# Designing a minibinder against a Stentor coeruleus F5/8 type C domain

The target is an F5/8 type C domain-containing protein from Stentor coeruleus.

Target sequence: MYLPKKCLAIGNTCVNNYYYQVKSFDVKPWPPDRGKNITIDMGGVFHQSVTVADIGIGQSINNQSWKYSTVTVNQAFSNGESHTFSTAIPAGSDPGSYYIQYSLKGLSDIFIACWSFEYQLS

Starting binder: VSEKELEMMILNELDYRMLELMQEAWARGDKRAIRVIRKLQRAAAENGGVLSVEVFEKYVREYEEALAQ

In silico complex, binder last:
Amino acid sequence: MYLPKKCLAIGNTCVNNYYYQVKSFDVKPWPPDRGKNITIDMGGVFHQSVTVADIGIGQSINNQSWKYSTVTVNQAFSNGESHTFSTAIPAGSDPGSYYIQYSLKGLSDIFIACWSFEYQLS
Amino acid sequence: VSEKELEMMILNELDYRMLELMQEAWARGDKRAIRVIRKLQRAAAENGGVLSVEVFEKYVREYEEALAQ
């Protein structure tokens, strides 16, 4: 039997936790490899019944303007439900400073969750 | 509009505002301003998702002070 260990968070929450409280946030590989994918696993618990419409992924490279992409989810979750969202994205092919926002968006642009992290590519 | 619905609307507005402040700080590359906004985001999350407008505005003033330096 293993003891559950609280995953040390890479990065920080970026919204309140009214809808969804992040319990773990993991990025593999860490540190990211230039030109390769990373897999983001965000685990947490819903505190409200809510529909997650999309996963939103915002990226800023070298303090430049943001680029955004989305992954459709369109799934309802119940108050008290645990769920892990998993997404693979390219880490990036250019050297520099990367800042990523990984978010859950509800219907009508509700922010359900947001976690941000950063890394360097050389 | 119930009191609870109003609270949720206010919290959602503050979430968008916090993200805008972080995006601005990051675009400027201002480490002090970034640190202030991260403190604000942590405070919002740790209070069970309840953050008063007064506390939010306190952090905004701290952010503006960091930018002035």

Every structure here is modelled, and every verdict on binding is a prediction rather than a measurement.

## 1. A45V

Binder A45, in helix 2, has no assignable contacts because the starting design has no reliable docked position. So here's the deal with A45V: predicted binding is about the same. The larger hydrophobe leaves docking unresolved, and the start remains the incumbent.

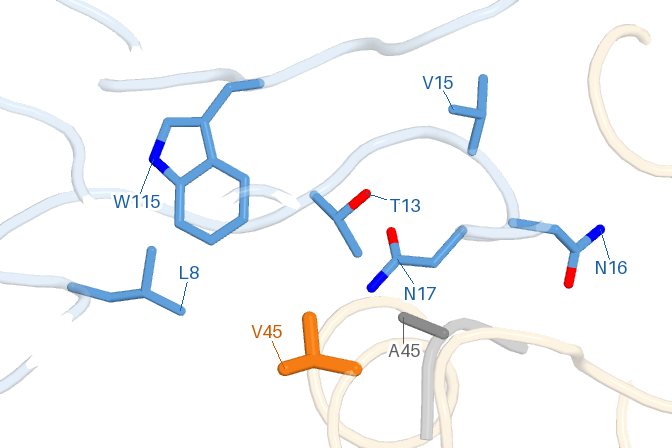
A45V near target T13, V15 and N16, with the old side chain gray, the new one orange and target residues blue. Dashes in these pictures mark polar contacts in a single prediction; the description keeps to bonds found in a majority of the models.

## 2. N12L

Binder N12, in helix 1, also has no known partners. N12L is likely a setback and is dropped. Leucine gives up a hydrogen-bonding amide, but with neither design placed reliably, contacts can't explain the result.

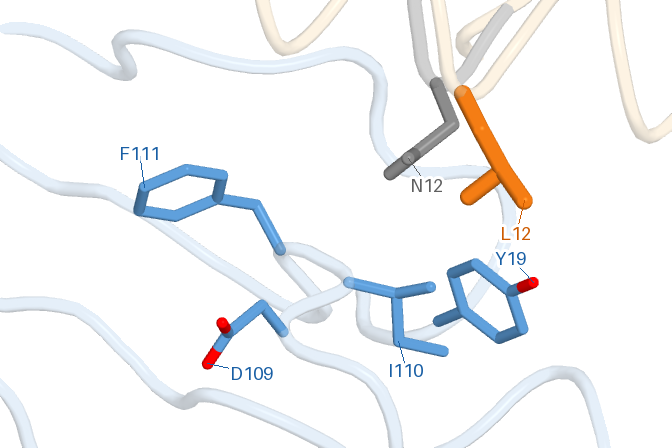
N12L near target D109, I110 and F111.

## 3. W26V

Binder W26 is a bulky helix 1 aromatic with undetermined contacts. The W26V mutant should bind about as avidly as the incumbent. Shrinking the side chain doesn't settle the docking, so tryptophan stays.

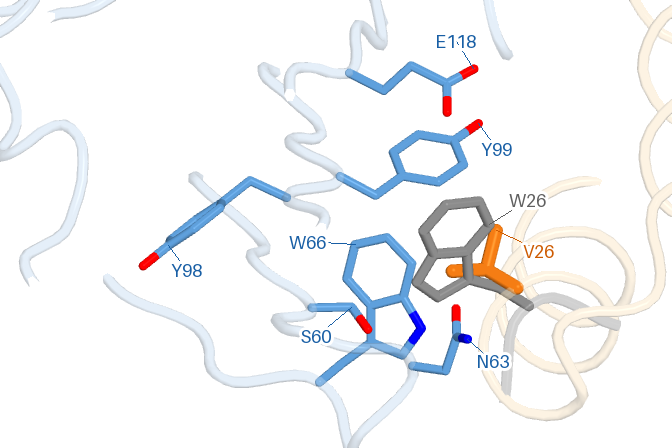
W26V near target N63, Y99 and E118.

## 4. Q23V

Binder Q23 is a polar helix 1 residue, again without established partners. Q23V is predicted to bind more weakly and is discarded. Docking remains uncertain, though valine's poor fit to helices could contribute.

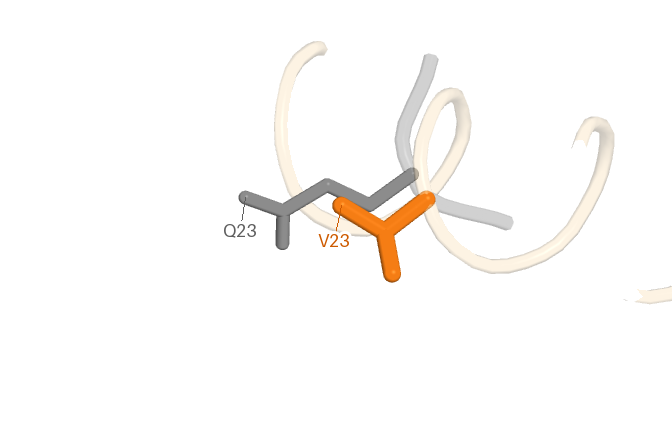
Q23V with the old binder laid onto the new pose and no target residue close enough to draw.

## 5. M18Y

Binder M18, in helix 1, has no dependable contacts either. Introducing M18Y compromises predicted affinity. No trustworthy complex emerges to show why, and the start remains the incumbent.

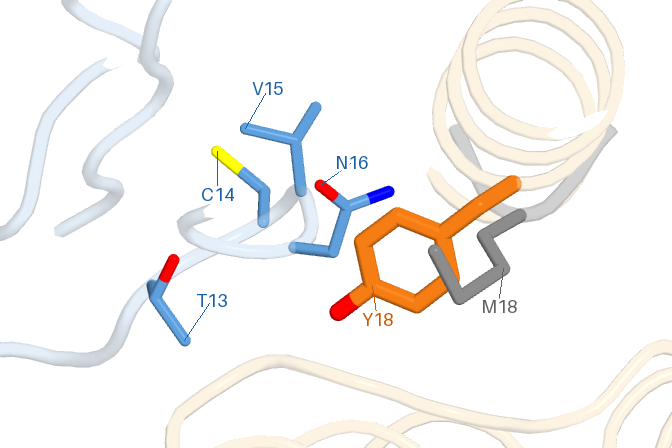
M18Y near target T13, C14, V15 and N16.

## 6. D15N/W26R/G49Q/F56Y

These substitutions change binder D15 and W26 in helix 1, G49 in a loop and F56 in helix 3, none with defined contacts. This mutant is predicted to bind better and becomes the incumbent.

Now there is a credible complex. Binder N15 rests against target V15, N16 and F111 and hydrogen-bonds to the N16 backbone. Binder R26 lies along target N63 and Y99, hydrogen-bonding to N63 and forming a salt bridge with E118. Binder Y56 meets target N16, while Q49 finds no consistent partner. The new polar pairings plausibly fix the orientation, but no single substitution can take the credit.

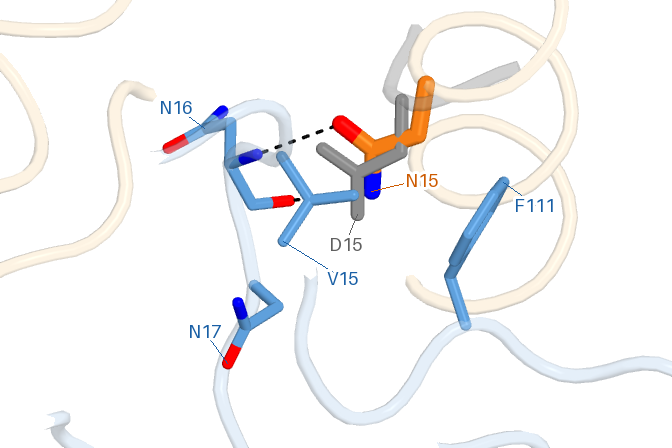
D15N near target V15, N16, N17 and F111.

## 7. N12L/Y16F

In helix 1, binder N12 touches target I110 and hydrogen-bonds to the F111 backbone. Binder Y16 leans on target D109 and F111, hydrogen-bonding to K105 and the D109 backbone.

N12L/Y16F is likely a major setback and is dropped. The binder no longer docks convincingly. Both substitutions remove hydrogen-bonding groups, suggesting that hydrophobic contact alone cannot hold this strand.

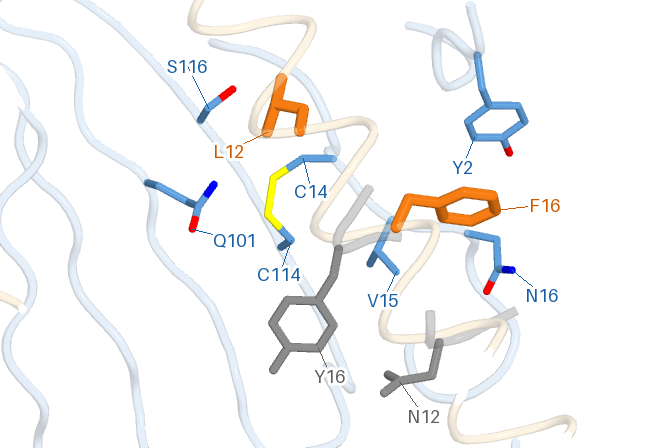
Y16F and N12L, with target residues including C14, V15, N16 and Q101.

## 8. L11I/R42F/Q49N/L51V

Binder L11 (helix 1) grazes target N16, and R42 (helix 2) grazes target N12. In the binder's loop, Q49 has no steady partner, while L51 contacts target N16 through both packing and a backbone hydrogen bond.

This mutant should bind about as avidly as the incumbent, which stays. I11 sits more snugly against target N16, F42 and N49 make only glancing contacts, and V51 keeps just the backbone bond. Binder L19 trades target Q101 for C14 and V15. Small gains and losses may cancel.

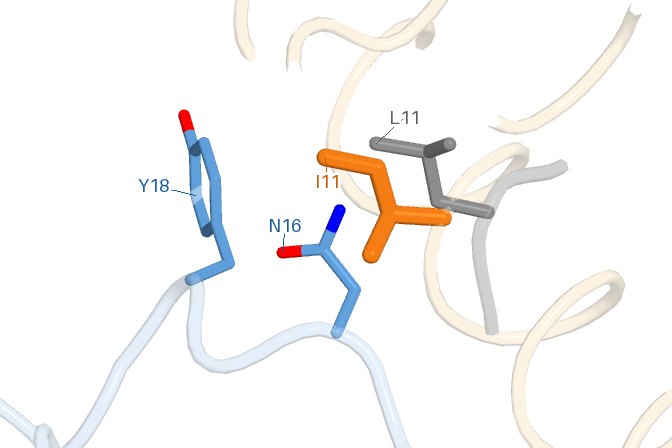
L11I near target N16 and Y18.

## 9. L19W/R38Y

Binder L19 (helix 1) nestles against target Q101 and F111, and R38 (helix 2) forms a salt bridge with target E118. L19W/R38Y is predicted to bind far more weakly and is discarded. The docking becomes unreliable. Tryptophan may crowd the interface and tyrosine cannot supply arginine's charge, but their effects aren't separable.

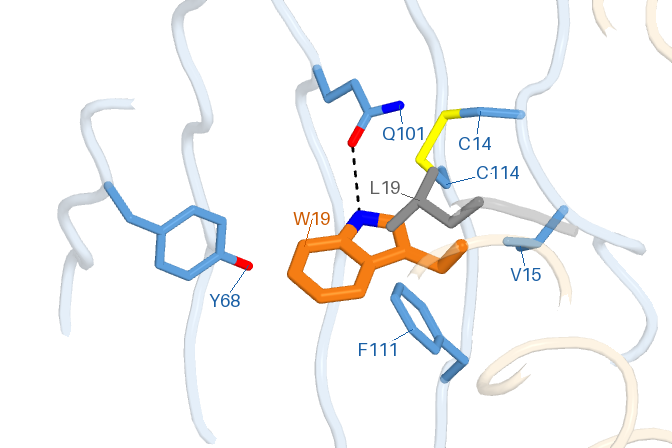
L19W near target C14, V15, Q101 and F111.

## 10. L19I

Binder L19 again starts against target Q101 and F111. L19I improves predicted affinity and is carried forward.

Isoleucine keeps F111 and exchanges Q101 for target V15. Branching closer to the backbone probably fits this hydrophobic patch better without adding bulk. The gain comes even though binder N15 and V50 lose packing with target N16 and N17, respectively.

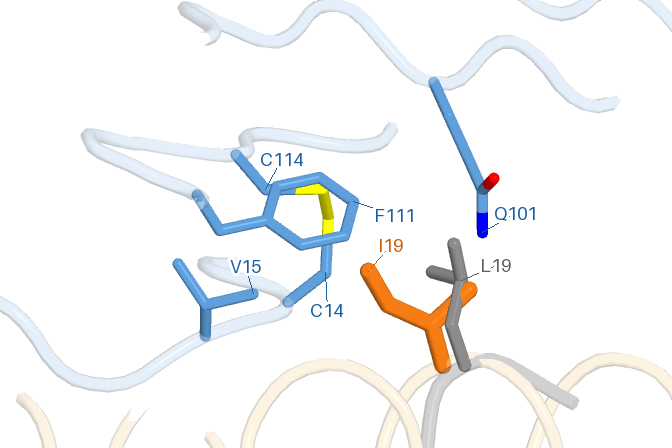
L19I near target V15, Q101 and F111.

## 11. A27H

Binder A27, in helix 1, makes a backbone hydrogen bond to target Q64. With A27H, predicted binding is about the same, so alanine stays. Histidine keeps that bond and adds its own to Q64, which perhaps only replaces bonds to water.

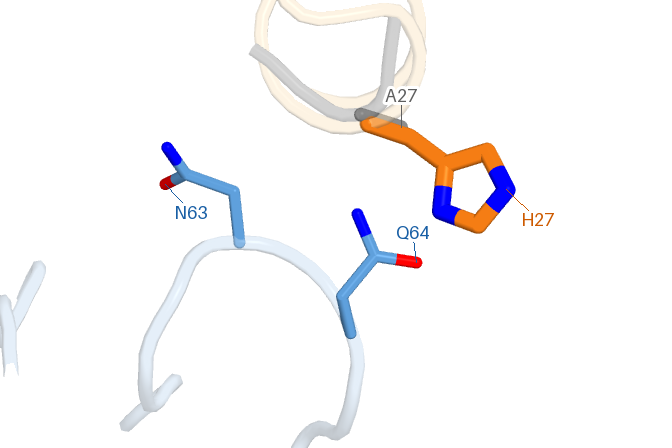
A27H near target N63 and Q64.

## 12. M8F/N15H/A27K/Q49M

In helix 1, binder M8 touches target Y18, N15 contacts target V15, F111 and the N16 backbone, and A27 bonds through its backbone to target Q64. Binder loop residue Q49 has no lasting contact.

This combination is likely a large setback and is dropped. No dependable complex remains. Histidine may be too big for N15's niche, though the other substitutions could also be responsible.

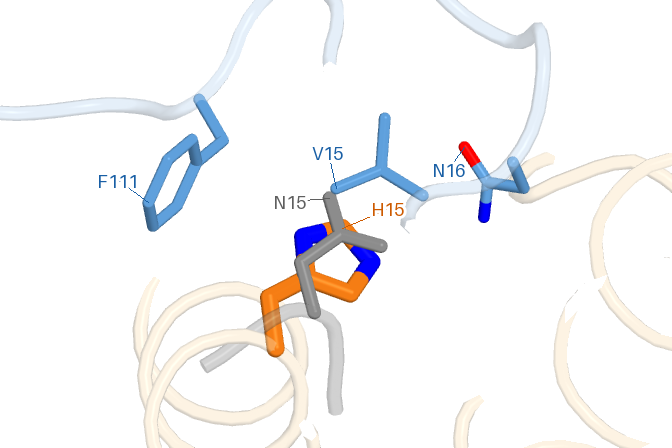
N15H near target V15, N16 and F111.

## 13. N12Y/R26F

Binder N12 contacts target I110 and the F111 backbone, while R26 engages target N63, Y99 and E118. The N12Y/R26F mutant should bind far less avidly than the incumbent, which stays. Its placement is uncertain, plausibly because these rings cannot reproduce the short amide's hydrogen bond or arginine's salt bridge.

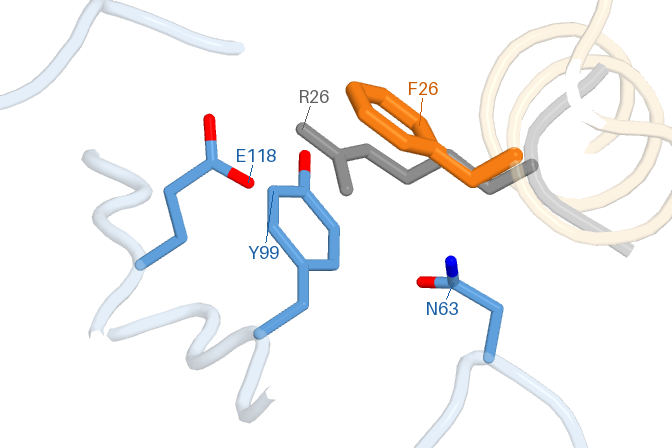
R26F near target N63, Y99 and E118, with the mutant laid onto the earlier design's pose.

## 14. M8Y/M18I/R38P/L51R

In helix 1, binder M8 touches target Y18 and M18 brushes target C14. Binder R38 (helix 2) meets target N12 and pairs with E118, while loop residue L51 makes a backbone bond to target N16.

This mutant is predicted to bind far more weakly and is discarded. It has no convincing docked position. Helix-breaking proline is a natural suspect, but it isn't tested alone.

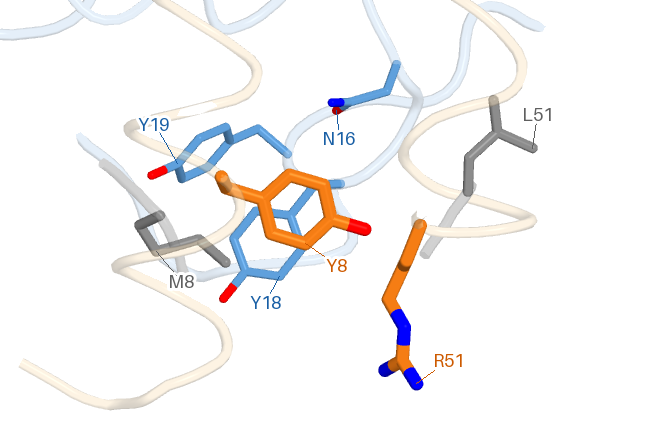
M8Y and L51R near target N16, Y18 and Y19.

## 15. M22Q

Binder M22, in helix 1, only skims target Y99. M22Q greatly improves predicted affinity and becomes the incumbent.

Glutamine rests against target C14 and hydrogen-bonds to its backbone and to Y99. An amide of roughly methionine's length apparently satisfies polar groups that methionine couldn't. Elsewhere, binder N12 bonds to the target D109 backbone, Q41 meets target N12, and Q49 pairs backbones with target N17. The gain survives losing the bond from binder Y16 to target K105 and the salt bridge from binder R38 to target E118.

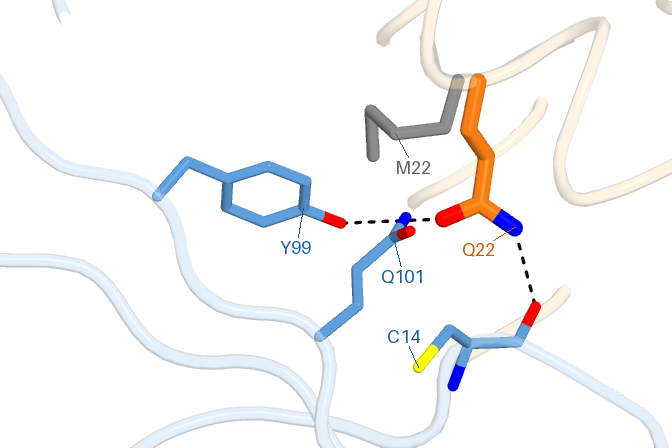
M22Q near target C14, Y99 and Q101.

## 16. Q22F

Binder Q22 links the target's C14 backbone and Y99 through hydrogen bonds. Q22F is predicted to bind far worse, so glutamine stays.

Phenylalanine lies against Y99 but loses those bonds. Binder I19 picks up target C14 and the R38 salt bridge returns, without making up the loss. With methionine and phenylalanine both trailing glutamine, this site seems to need hydrogen bonding more than hydrophobic bulk.

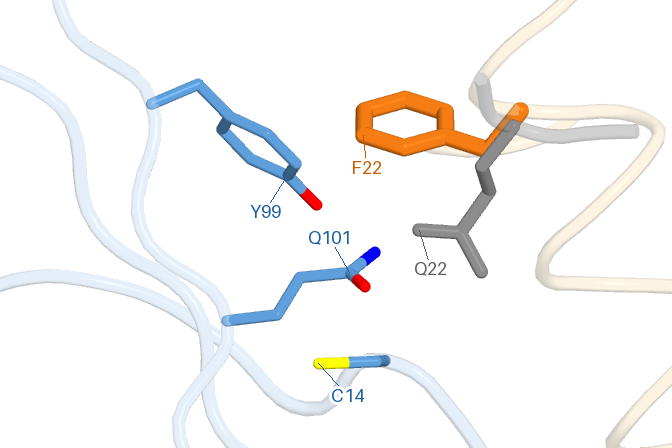
Q22F near target C14, Y99 and Q101.

## 17. A44L/E54K

Binder A44 (helix 2) just reaches target T13, and E54 (helix 3) has no regular partner. A44L/E54K is likely an improvement, and both substitutions are kept.

Leucine fills in against target T13 and N16, while binder L11 gains target N16 and I19 gains Q101. K54 still makes no stable contact. Better packing is the simplest explanation, although the charge reversal may contribute.

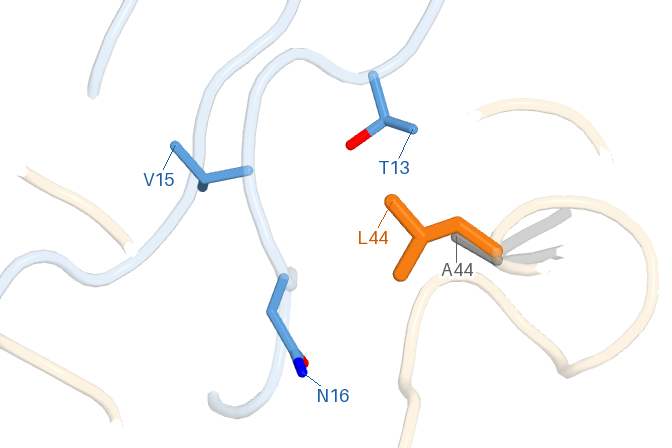
A44L near target T13, V15 and N16.

## What this target wants from a binder

The best design overall carries D15N/L19I/M22Q/W26R/A44L/G49Q/E54K/F56Y. It has a confidently modelled interface and is predicted to bind far better than the start.

Final binder: VSEKELEMMILNELNYRMIELQQEARARGDKRAIRVIRKLQRALAENGQVLSVKVYEKYVREYEEALAQ

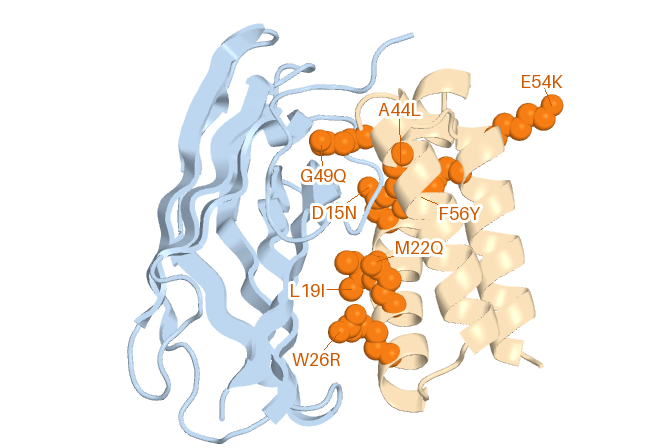
The final complex, with the target pale blue, the binder pale orange and side chains that differ from the start as orange spheres.

The predictions favor a binder whose helix 1 offers hydrogen bonds to exposed target backbone: N12 to D109 and F111, N15 to N16, Y16 to D109, and Q22 to C14. Among these they favor a compact, branched hydrophobe, I19, against target C14, V15, Q101 and F111. Single substitutions give the clearest support for Q22 and I19.

Farther along, binder Q23 hydrogen-bonds to target Y68 and Q101, and R26 supplies a positive charge for target E118. Hydrophobic binder residues M8, L11 and V50 cover target Y18. Binder Q41, L44, Q49, L51 and Y56 surround the target's T13 to N17 loop with packing and hydrogen bonds.

The predictions argue against a hydrophobe at binder position 22. They also disfavor stripping the polar groups from 12, 16 and 26, enlarging 15 or 19, and putting proline in helix 2, though most of those warnings come from combined substitutions.